# Fitting a nanobody to a DUF985 domain-containing protein

The site on this bacterial DUF985 domain-containing protein poses a mixed chemical problem. Aromatic rings, prolines and a leucine offer nonpolar surface, while acidic side chains, arginines and backbone groups beside them need polar partners. A binder has to cover the first kind without stranding the second.

Target sequence: MMQDLIRQLDLRPHPEGGHYRETLRLPPGSDGRSRMTAILFLLGPGERSHWHRVDAAELWLWHAGAPLTLAIADEPPLRLGANVTAGERPQALVPADAWQAAWAEQGWALVSCVVAPGFDFAGFELAPPDWQPRG

Starting nanobody (VHH): QVQLVESGGGLVQAGGSLRLSCAASGFTNGILAMYWYRQAPGKEREWVAAINADTGSTRYADSVKGRFTISRDNAKNTVYLQMNSLKPEDTAVYYCNVLGLDEEGKYELYWGQGTQVTVSA

Computed backbone of the complex, before any changes:
């Protein structure tokens, strides 16, 4: 199932974990940085988006599959998904420079991640494998 | 095998300059980004600067903007940190960090051993 999704959506591995494809990159503004980027992002069962932070705000938008747990440091974890009446959110914003992680415990999850101003690996920080935020 | 070899650290008076180098070898499947971090005694390691290996775009911590410049020599797989107008607060061990692909195509973080920079008043 998941390998078929990776192939059909033309996804590739992401440094944080999971698989992705960039679907949007708006032209740069006056500062030379893209104004916005978007990716499709797929996490499989037992996969994690490891702790990372980005120098821009990142909006997660849930599309399909199982609920996705999104952790933002210093906050209680969020559940992304379709079941709003059970407290799942269809989308969530991670502020710039906030540590974040995600995992799909009940099955694969497909989301979009929108970053504004646009994503650049020069603004990406991946934590060491055993690192966790305090508190 | 991957190796990161840092050099260029040393003792310098405030207001002086140093240029750090990090020679990267063994990255057969490519490098995505290169970074400099530093760690002062008794403090957590902090990010200093980054360069995107494909586009050359750069980022800097606020504490070093305008004083430090990160650059890359693609032909030598070497990243540099030019540090000008050094302050005693810049005293730290400086680490090279590379986000690259292992032989299976999986992203990994690689760290150098660090080079000491000491800025005297």
């Amino acid at each position: 199932m998941m390998q078929d999704l990776i192939r059909q959506l033309d996804l590739r591995p992401h440094p944080e974990g999971g698989h992705y494809r960039e679907t949007l990159r708006l032209p740069p503004g006056s500062d030379g940085r893209s104004r916005m980027t978007a990716i499709l992002f797929l996490l499989g069962p037992g996969e994690r988006s490891h702790w990372h932070r980005v120098d821009a705000a990142e909006l997660w938008l849930w599309h399909a599959g199982a609920p996705l747990t999104l952790a933002i440091a210093d906050e209680p974890p969020l559940r992304l998904g379709a079941n709003v009446t059970a407290g799942e959110r269809p989308q969530a914003l991670v502020p710039a420079d906030a540590w974040q992680a995600a995992w799909a415990e009940q099955g694969w999850a497909l989301v979009s991640c929108v970053v504004a101003p646009g994503f650049d690996f020069a603004g990406f920080e991946l934590a060491p494998p055993d690192w966790q935020p305090r508190g | 095998q991957v190796q990161l070899v840092e050099s260029g650290g040393g003792l310098v008076q405030a207001g002086g300059s140093l240029r750090l180098s990090c020679a990267a070898s063994g990255f057969t499947n490519g490098i995505l980004a290169m970074y400099w971090y530093r760690q002062a005694p008794g403090k957590e390691r902090e990010w200093v600067a980054a360069i995107n290996a494909d586009t050359g775009s750069t980022r800097y911590a606020d504490s070093v903007k305008g004083r430090f410049t990160i650059s890359r020599d693609n032909a030598k797989n070497t990243v540099y940190l030019q540090m000008n107008s050094l302050k005693p607060e810049d005293t730290a061990v400086y680490y090279c960090n590379v986000l690259g692909l292992d032989e299976e195509g999986k992203y990994e973080l690689y760290w150098g051993q660090g080079t000491q920079v000491t800025v005297s008043a």

Numbering runs sequentially along each chain, with no antibody scheme. Every structure and binding outcome here is computed, not measured.

At the start, binder L32, A33 and L99 gather around target F121, and binder Y35 hydrogen-bonds to the backbone of target F121 and F124. The binder's CDR2 faces target R33, D55, D120 and A122, while its CDR3 reaches target P13, H14, P15 and L126. All swaps are in the binder, and each trial is compared with the working design, the best so far.

## Trial 1: L32K + L99N

Against the starting design, L32K + L99N likely loses on binding by a wide margin. In CDR1, K32 still lies against target F121. In CDR3, N99 keeps target P15 but gives up leucine's contacts with F121 and F124. A polar amide is plausibly a poor cover for these rings, though the paired swaps cannot be judged separately.

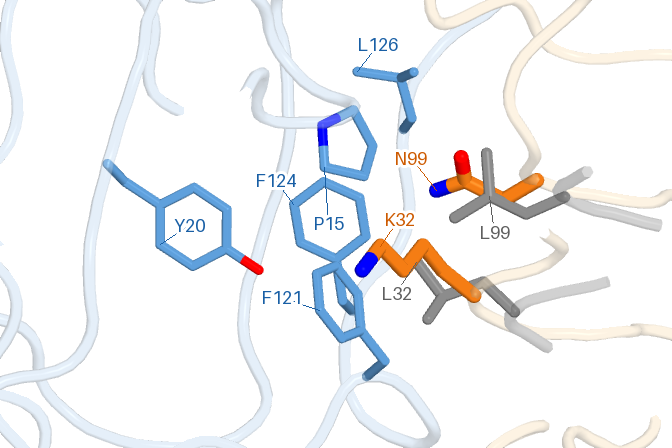
L32K + L99N near target P15, F121 and F124, with old side chains gray, new ones orange and target residues blue. Each close-up shows one of several predicted models, with close polar atoms joined by dashes; the text goes by what most predictions agree on, which may be fewer bonds.

## Trial 2: L32S

Should the binder carry L32S, its predicted affinity holds about steady. Leucine rests on target F121, whereas the shorter serine only grazes it, so this contact seems to contribute little. The working design keeps L32.

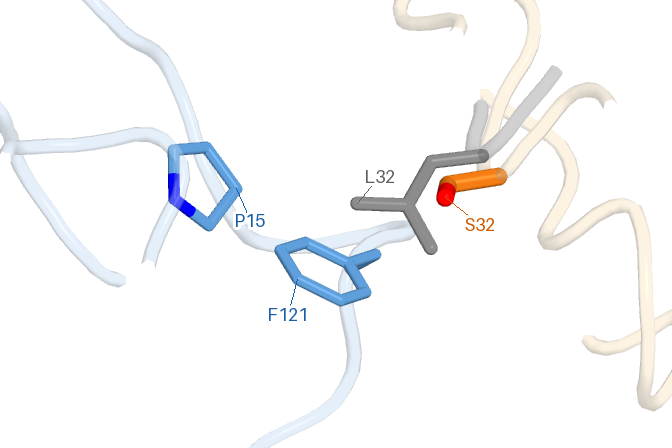
L32S with target P15 and F121.

## Trial 3: L99Y + Y107F

The model says L99Y + Y107F greatly weakens the interface. Before the swaps, binder L99 touches target P15, F121 and F124, and binder Y107 lies along target P13, H14 and P15. The variant cannot be placed reliably, so contacts cannot show whether the added bulk or the missing hydroxyl matters.

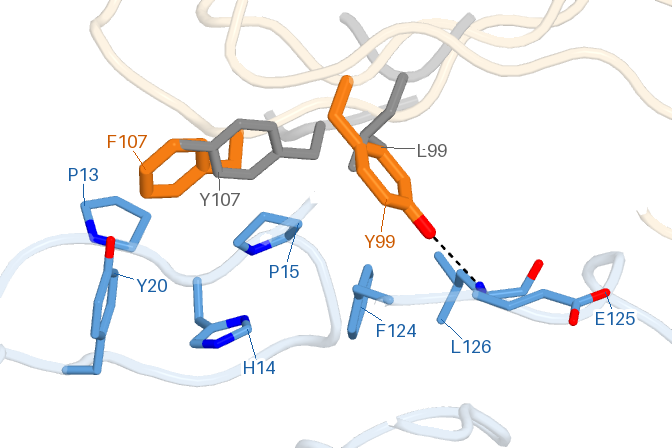
L99Y + Y107F with target P13, H14, P15 and F124.

## Trial 4: R59Q + L99F

For R59Q + L99F, the predicted call is much worse. In CDR2, R59 forms a salt bridge with target D55 and leans on target A122 and R33, despite the latter's like charge. Neutral glutamine cannot make that bridge, but position 99 also grows, and without a dependable pose the cause stays open.

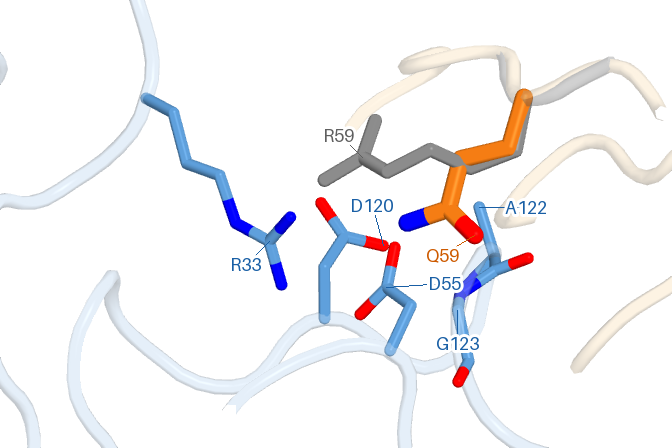
R59Q, laid onto the earlier design's pose, with target R33, D55 and A122.

## Trial 5: R59H

Against the working design, R59H likely loses heavily on binding. No trustworthy pose emerges, and here the loss belongs to a single swap. Histidine is shorter than arginine and mostly uncharged, which suggests that reaching target D55 with a positive charge outweighs any repulsion from target R33.

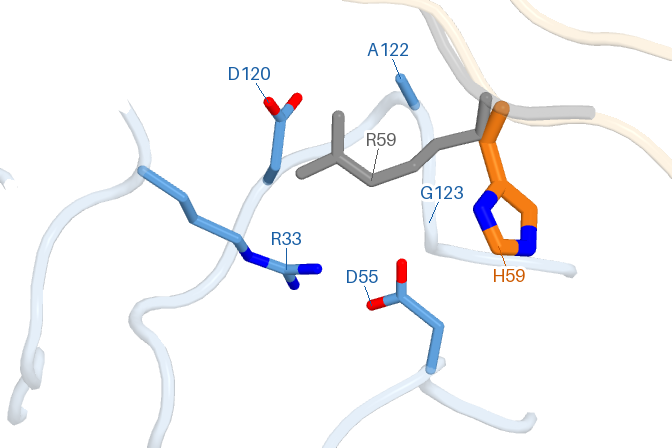
R59H with target R33, D55 and D120.

## Trial 6: Y107G

With Y107G, the binder's affinity is expected to rise. The tyrosine's packing along target P13, H14 and P15 gives way to a backbone-to-backbone hydrogen bond with P15, and binder L99 leaves that proline. Glycine's small size and flexibility probably let the main chains approach each other. Y107G joins the working design.

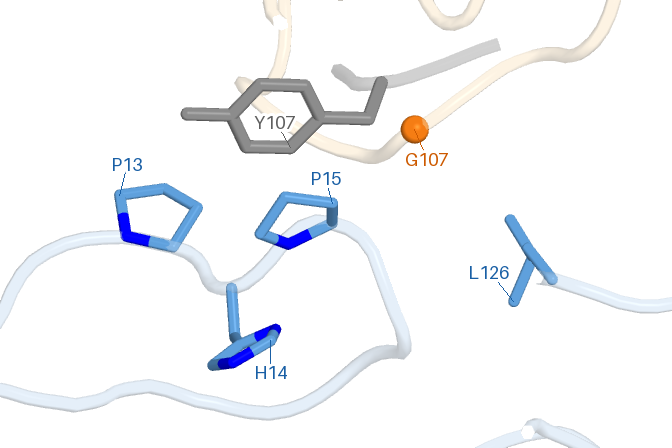
Y107G with target P13, H14 and P15.

## Trial 7: S57A + L99Y

The model says S57A + L99Y weakens the interface. In CDR2, alanine lacks the hydroxyl that S57 uses to hydrogen-bond with target D120, and it merely brushes D120 and A122. Binder Y99 keeps target F121 and F124 and adds P15. Either swap could be responsible.

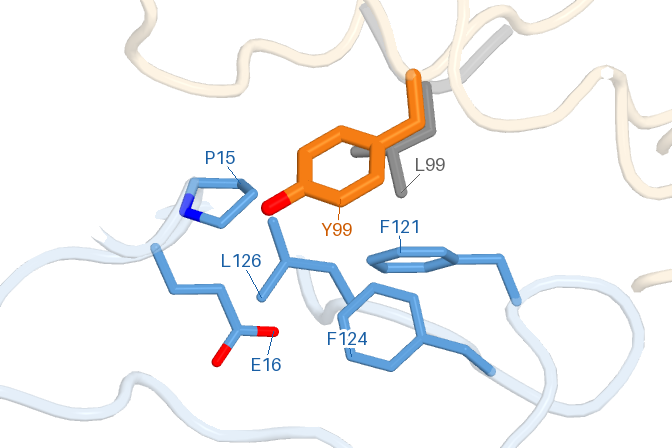
L99Y with target P15, F121 and F124.

## Trial 8: Y35F + L99F

Y35F + L99F draws a predicted call of much worse. Without its hydroxyl, CDR1 residue 35 stops hydrogen-bonding to the backbone of target F121 and F124 and hardly meets them. Binder F99 adds target P15 and L126 to leucine's contacts, while binder R59 slips off target R33. The lost hydrogen bonds are a plausible cause, though Y35F is not isolated.

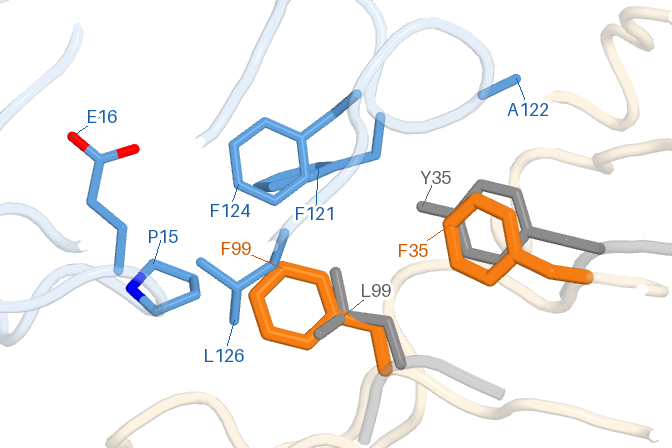
Y35F + L99F with target P15, F121, F124 and L126.

## Trial 9: L99I + G107L

Against the working design, L99I + G107L likely binds far less well. Isoleucine, branched closer to the backbone than leucine, keeps target F124 but loses F121. Binder L107 presses on target P15 in place of glycine's backbone hydrogen bond. Both changes remove an interaction, and their shares of the loss are unknown.

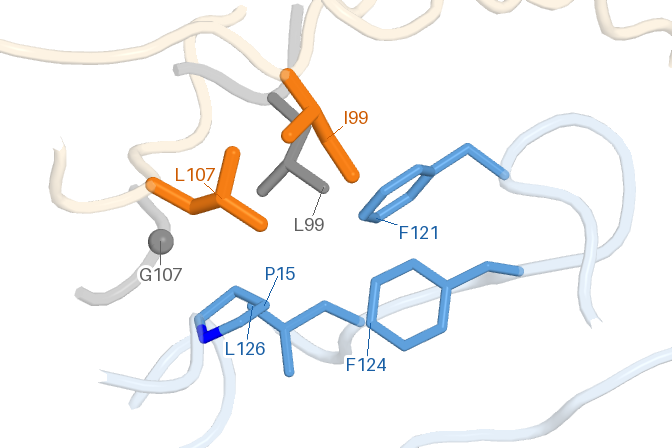
L99I + G107L with target P15, F121 and F124.

## Trial 10: R59Y + L99G

Should the binder carry R59Y + L99G, its predicted affinity falls sharply. In the working design, R59 makes salt bridges with target D55 and D120, which tyrosine cannot reproduce. Glycine leaves no side chain to cover target F121 and F124. The variant's position is too uncertain to confirm either explanation.

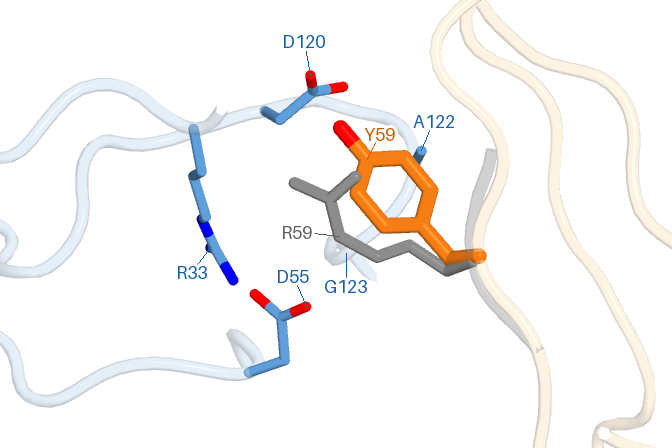
R59Y, laid onto the earlier design's pose, with target R33, D55 and D120.

## Trial 11: L99W

The model says L99W severely weakens the interface. Leucine sits against target F121 and F124, while the tryptophan variant finds no convincing pose. Its large, rigid side chain is probably too much for this space, however well its chemistry might suit aromatic neighbours.

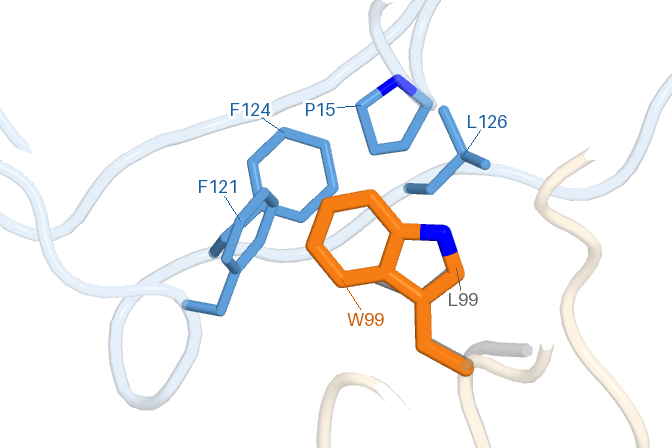
L99W, laid onto the earlier design's pose, with target P15, F121, F124 and L126.

## Trial 12: L101Q

For L101Q, the predicted call is better. This CDR3 leucine only skims target P15, and glutamine similarly skims P13 and P15. Such light contacts do not explain the gain, although an amide may suit a partly exposed position better. L101Q is carried forward alongside Y107G.

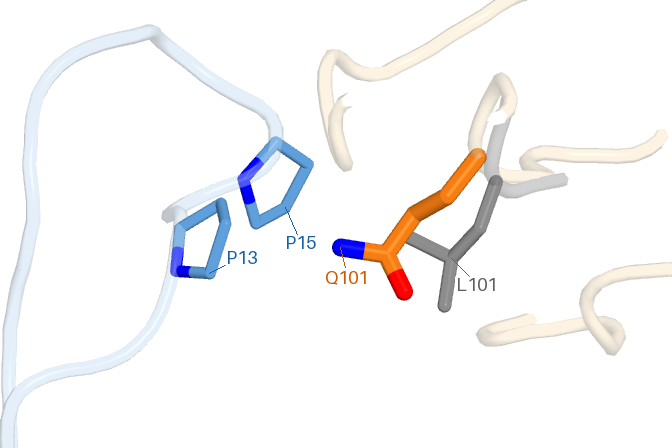
L101Q with target P13 and P15.

## Trial 13: N29S + A50G

Against the working design, N29S + A50G likely wins on binding. CDR1 position 29 has no lasting target contact before or after. In CDR2, losing the methyl at position 50 loosens contact with target A122, while binder Y37 gains packing on target E125 and binder R59 on target G123. The extra room may let neighbours settle closer, but neither swap is tested alone. Both enter the working design.

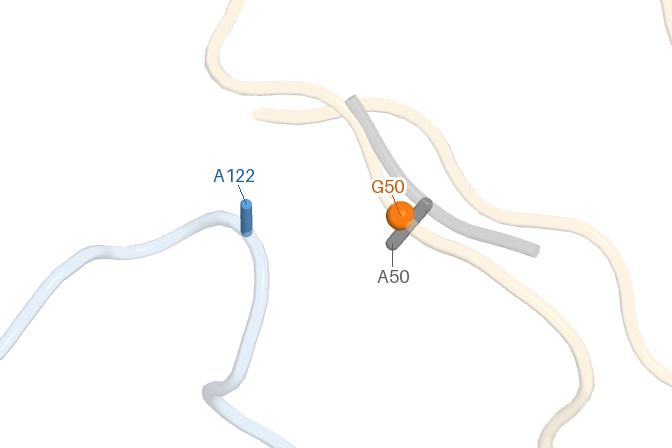
A50G with target A122.

## Trial 14: K106R

With K106R, affinity is expected to stay about level. The CDR3 lysine has only glancing contact with target P15, and arginine has the same with H14 and P15. The charge is preserved and no firm interaction appears. K106 stays.

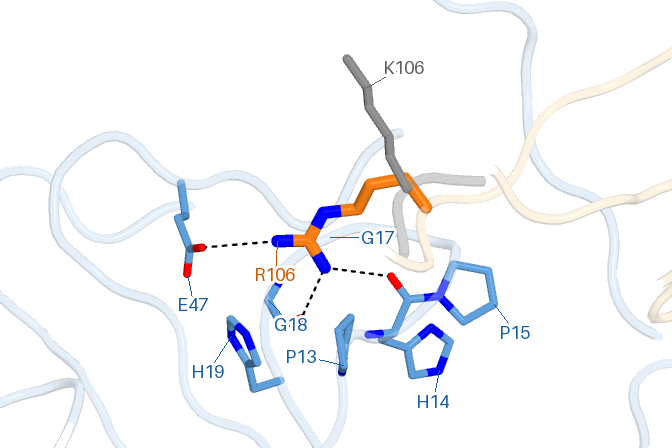
K106R with target H14, P15 and E47.

## Trial 15: K106R + L109Y

The model says K106R + L109Y weakens the interface. Binder R106 now hydrogen-bonds to the backbone of target H14 and G18, lies against G17 and forms a salt bridge with E47. In CDR3, Y109 keeps leucine's packing on target L126 and adds a hydrogen bond to its backbone. However, the framework's Y37 loses its hydrogen bond to target E125, a cost the new contacts may not repay.

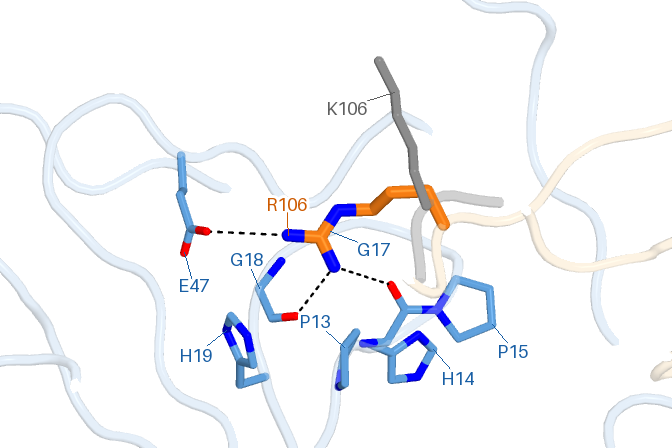
K106R with target H14, G17, G18 and E47.

## Trial 16: L109Y

For L109Y alone, the predicted call is worse. Tyrosine again retains the packing on target L126 and bonds to its backbone, so the contacts do not account for the decline. Since K106R alone is neutral, L109Y is the likelier source of the loss in trial 15.

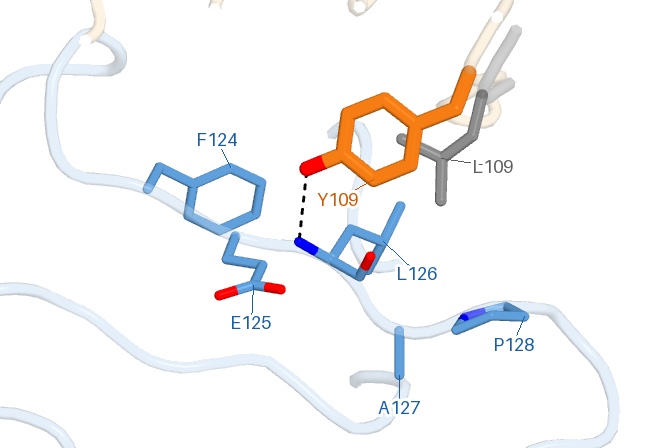
L109Y with target E125, L126 and A127.

## Trial 17: L99Y

Against the working design, L99Y likely loses on binding. Leucine here packs only on target F124, while tyrosine also reaches P15, F121 and L126. Binder R59 gains a salt bridge with target D120, but binder N52 stops packing against that aspartate. As with tryptophan, the extra bulk may disturb the overall fit.

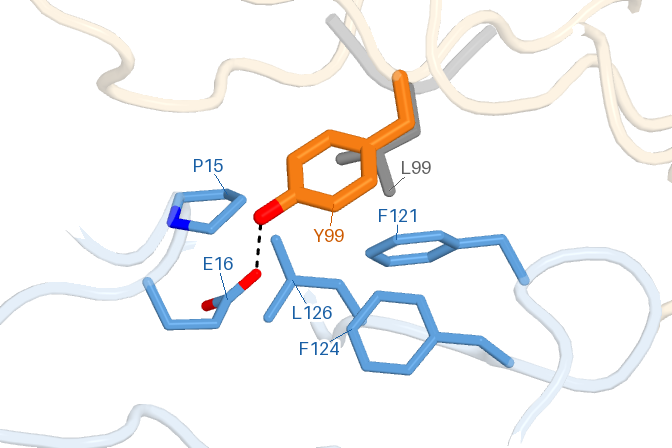
L99Y with target P15, F121, F124 and L126.

## Trial 18: E104Y

Should the binder carry E104Y, its predicted affinity is essentially unchanged. Glutamate and tyrosine alike make only marginal contact with target P13, so this CDR3 position probably sits too far out for charge or ring to matter. E104 stays.

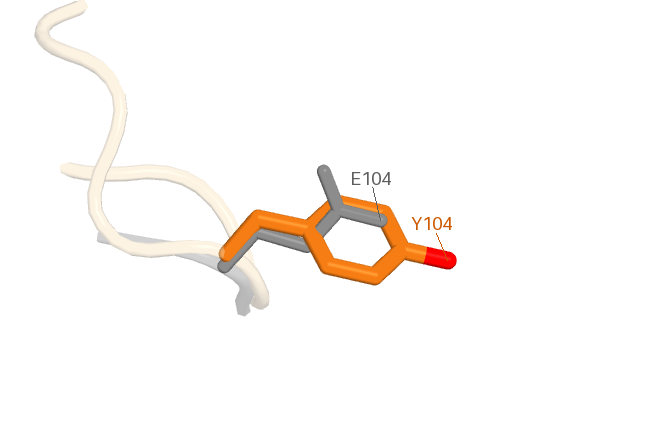
E104Y, with no target residue close enough to be drawn.

## The resulting design

The best design combines N29S + A50G + L101Q + Y107G. It is predicted to bind far better than the start, with a confidently modelled interface.

Final sequence: QVQLVESGGGLVQAGGSLRLSCAASGFTSGILAMYWYRQAPGKEREWVAGINADTGSTRYADSVKGRFTISRDNAKNTVYLQMNSLKPEDTAVYYCNVLGQDEEGKGELYWGQGTQVTVSA

In this model, binder Q101 hydrogen-bonds to the backbone of target P13 and packs on P15, a closer engagement than in trial 12. Binder L32 also rests on target P15.

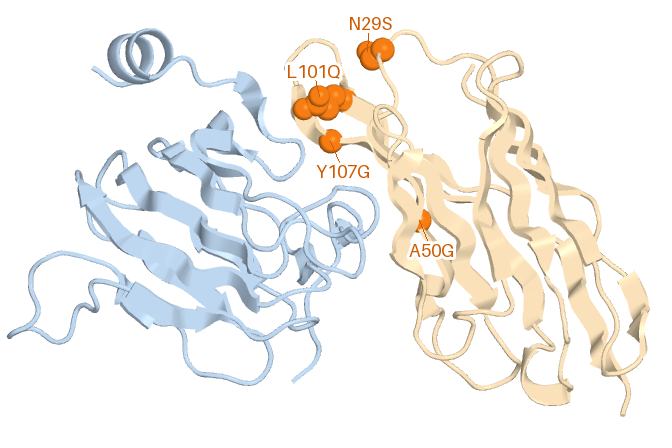
The final complex, with the target pale blue, the binder pale orange and side chains that differ from the start as orange spheres.

## What this target wants

The predictions favor a long, positive arginine at binder position 59, facing target D55, and a medium-sized leucine at 99, against target F124. Tyrosine and tryptophan at 99 each lose alone, and no pair that changes this leucine helps. Leucine is also preferred over tyrosine at 109, beside target L126.

Around target P13 and P15, the models favor backbone hydrogen bonds, with glycine at binder 107 and glutamine at 101. They also retain the binder's polar anchors: Y35 to the backbone of target F121 and F124, Y37 to target E125, and N52 and S57 to target D120. None of those anchors is tested alone, and binder S29 and G50 are supported only as a pair. Binder positions 32, 104 and 106 tolerate the single swaps tried.

The predictions argue against removing the charge at 59 and against adding aromatic bulk at 99 or 109 simply to make more contacts.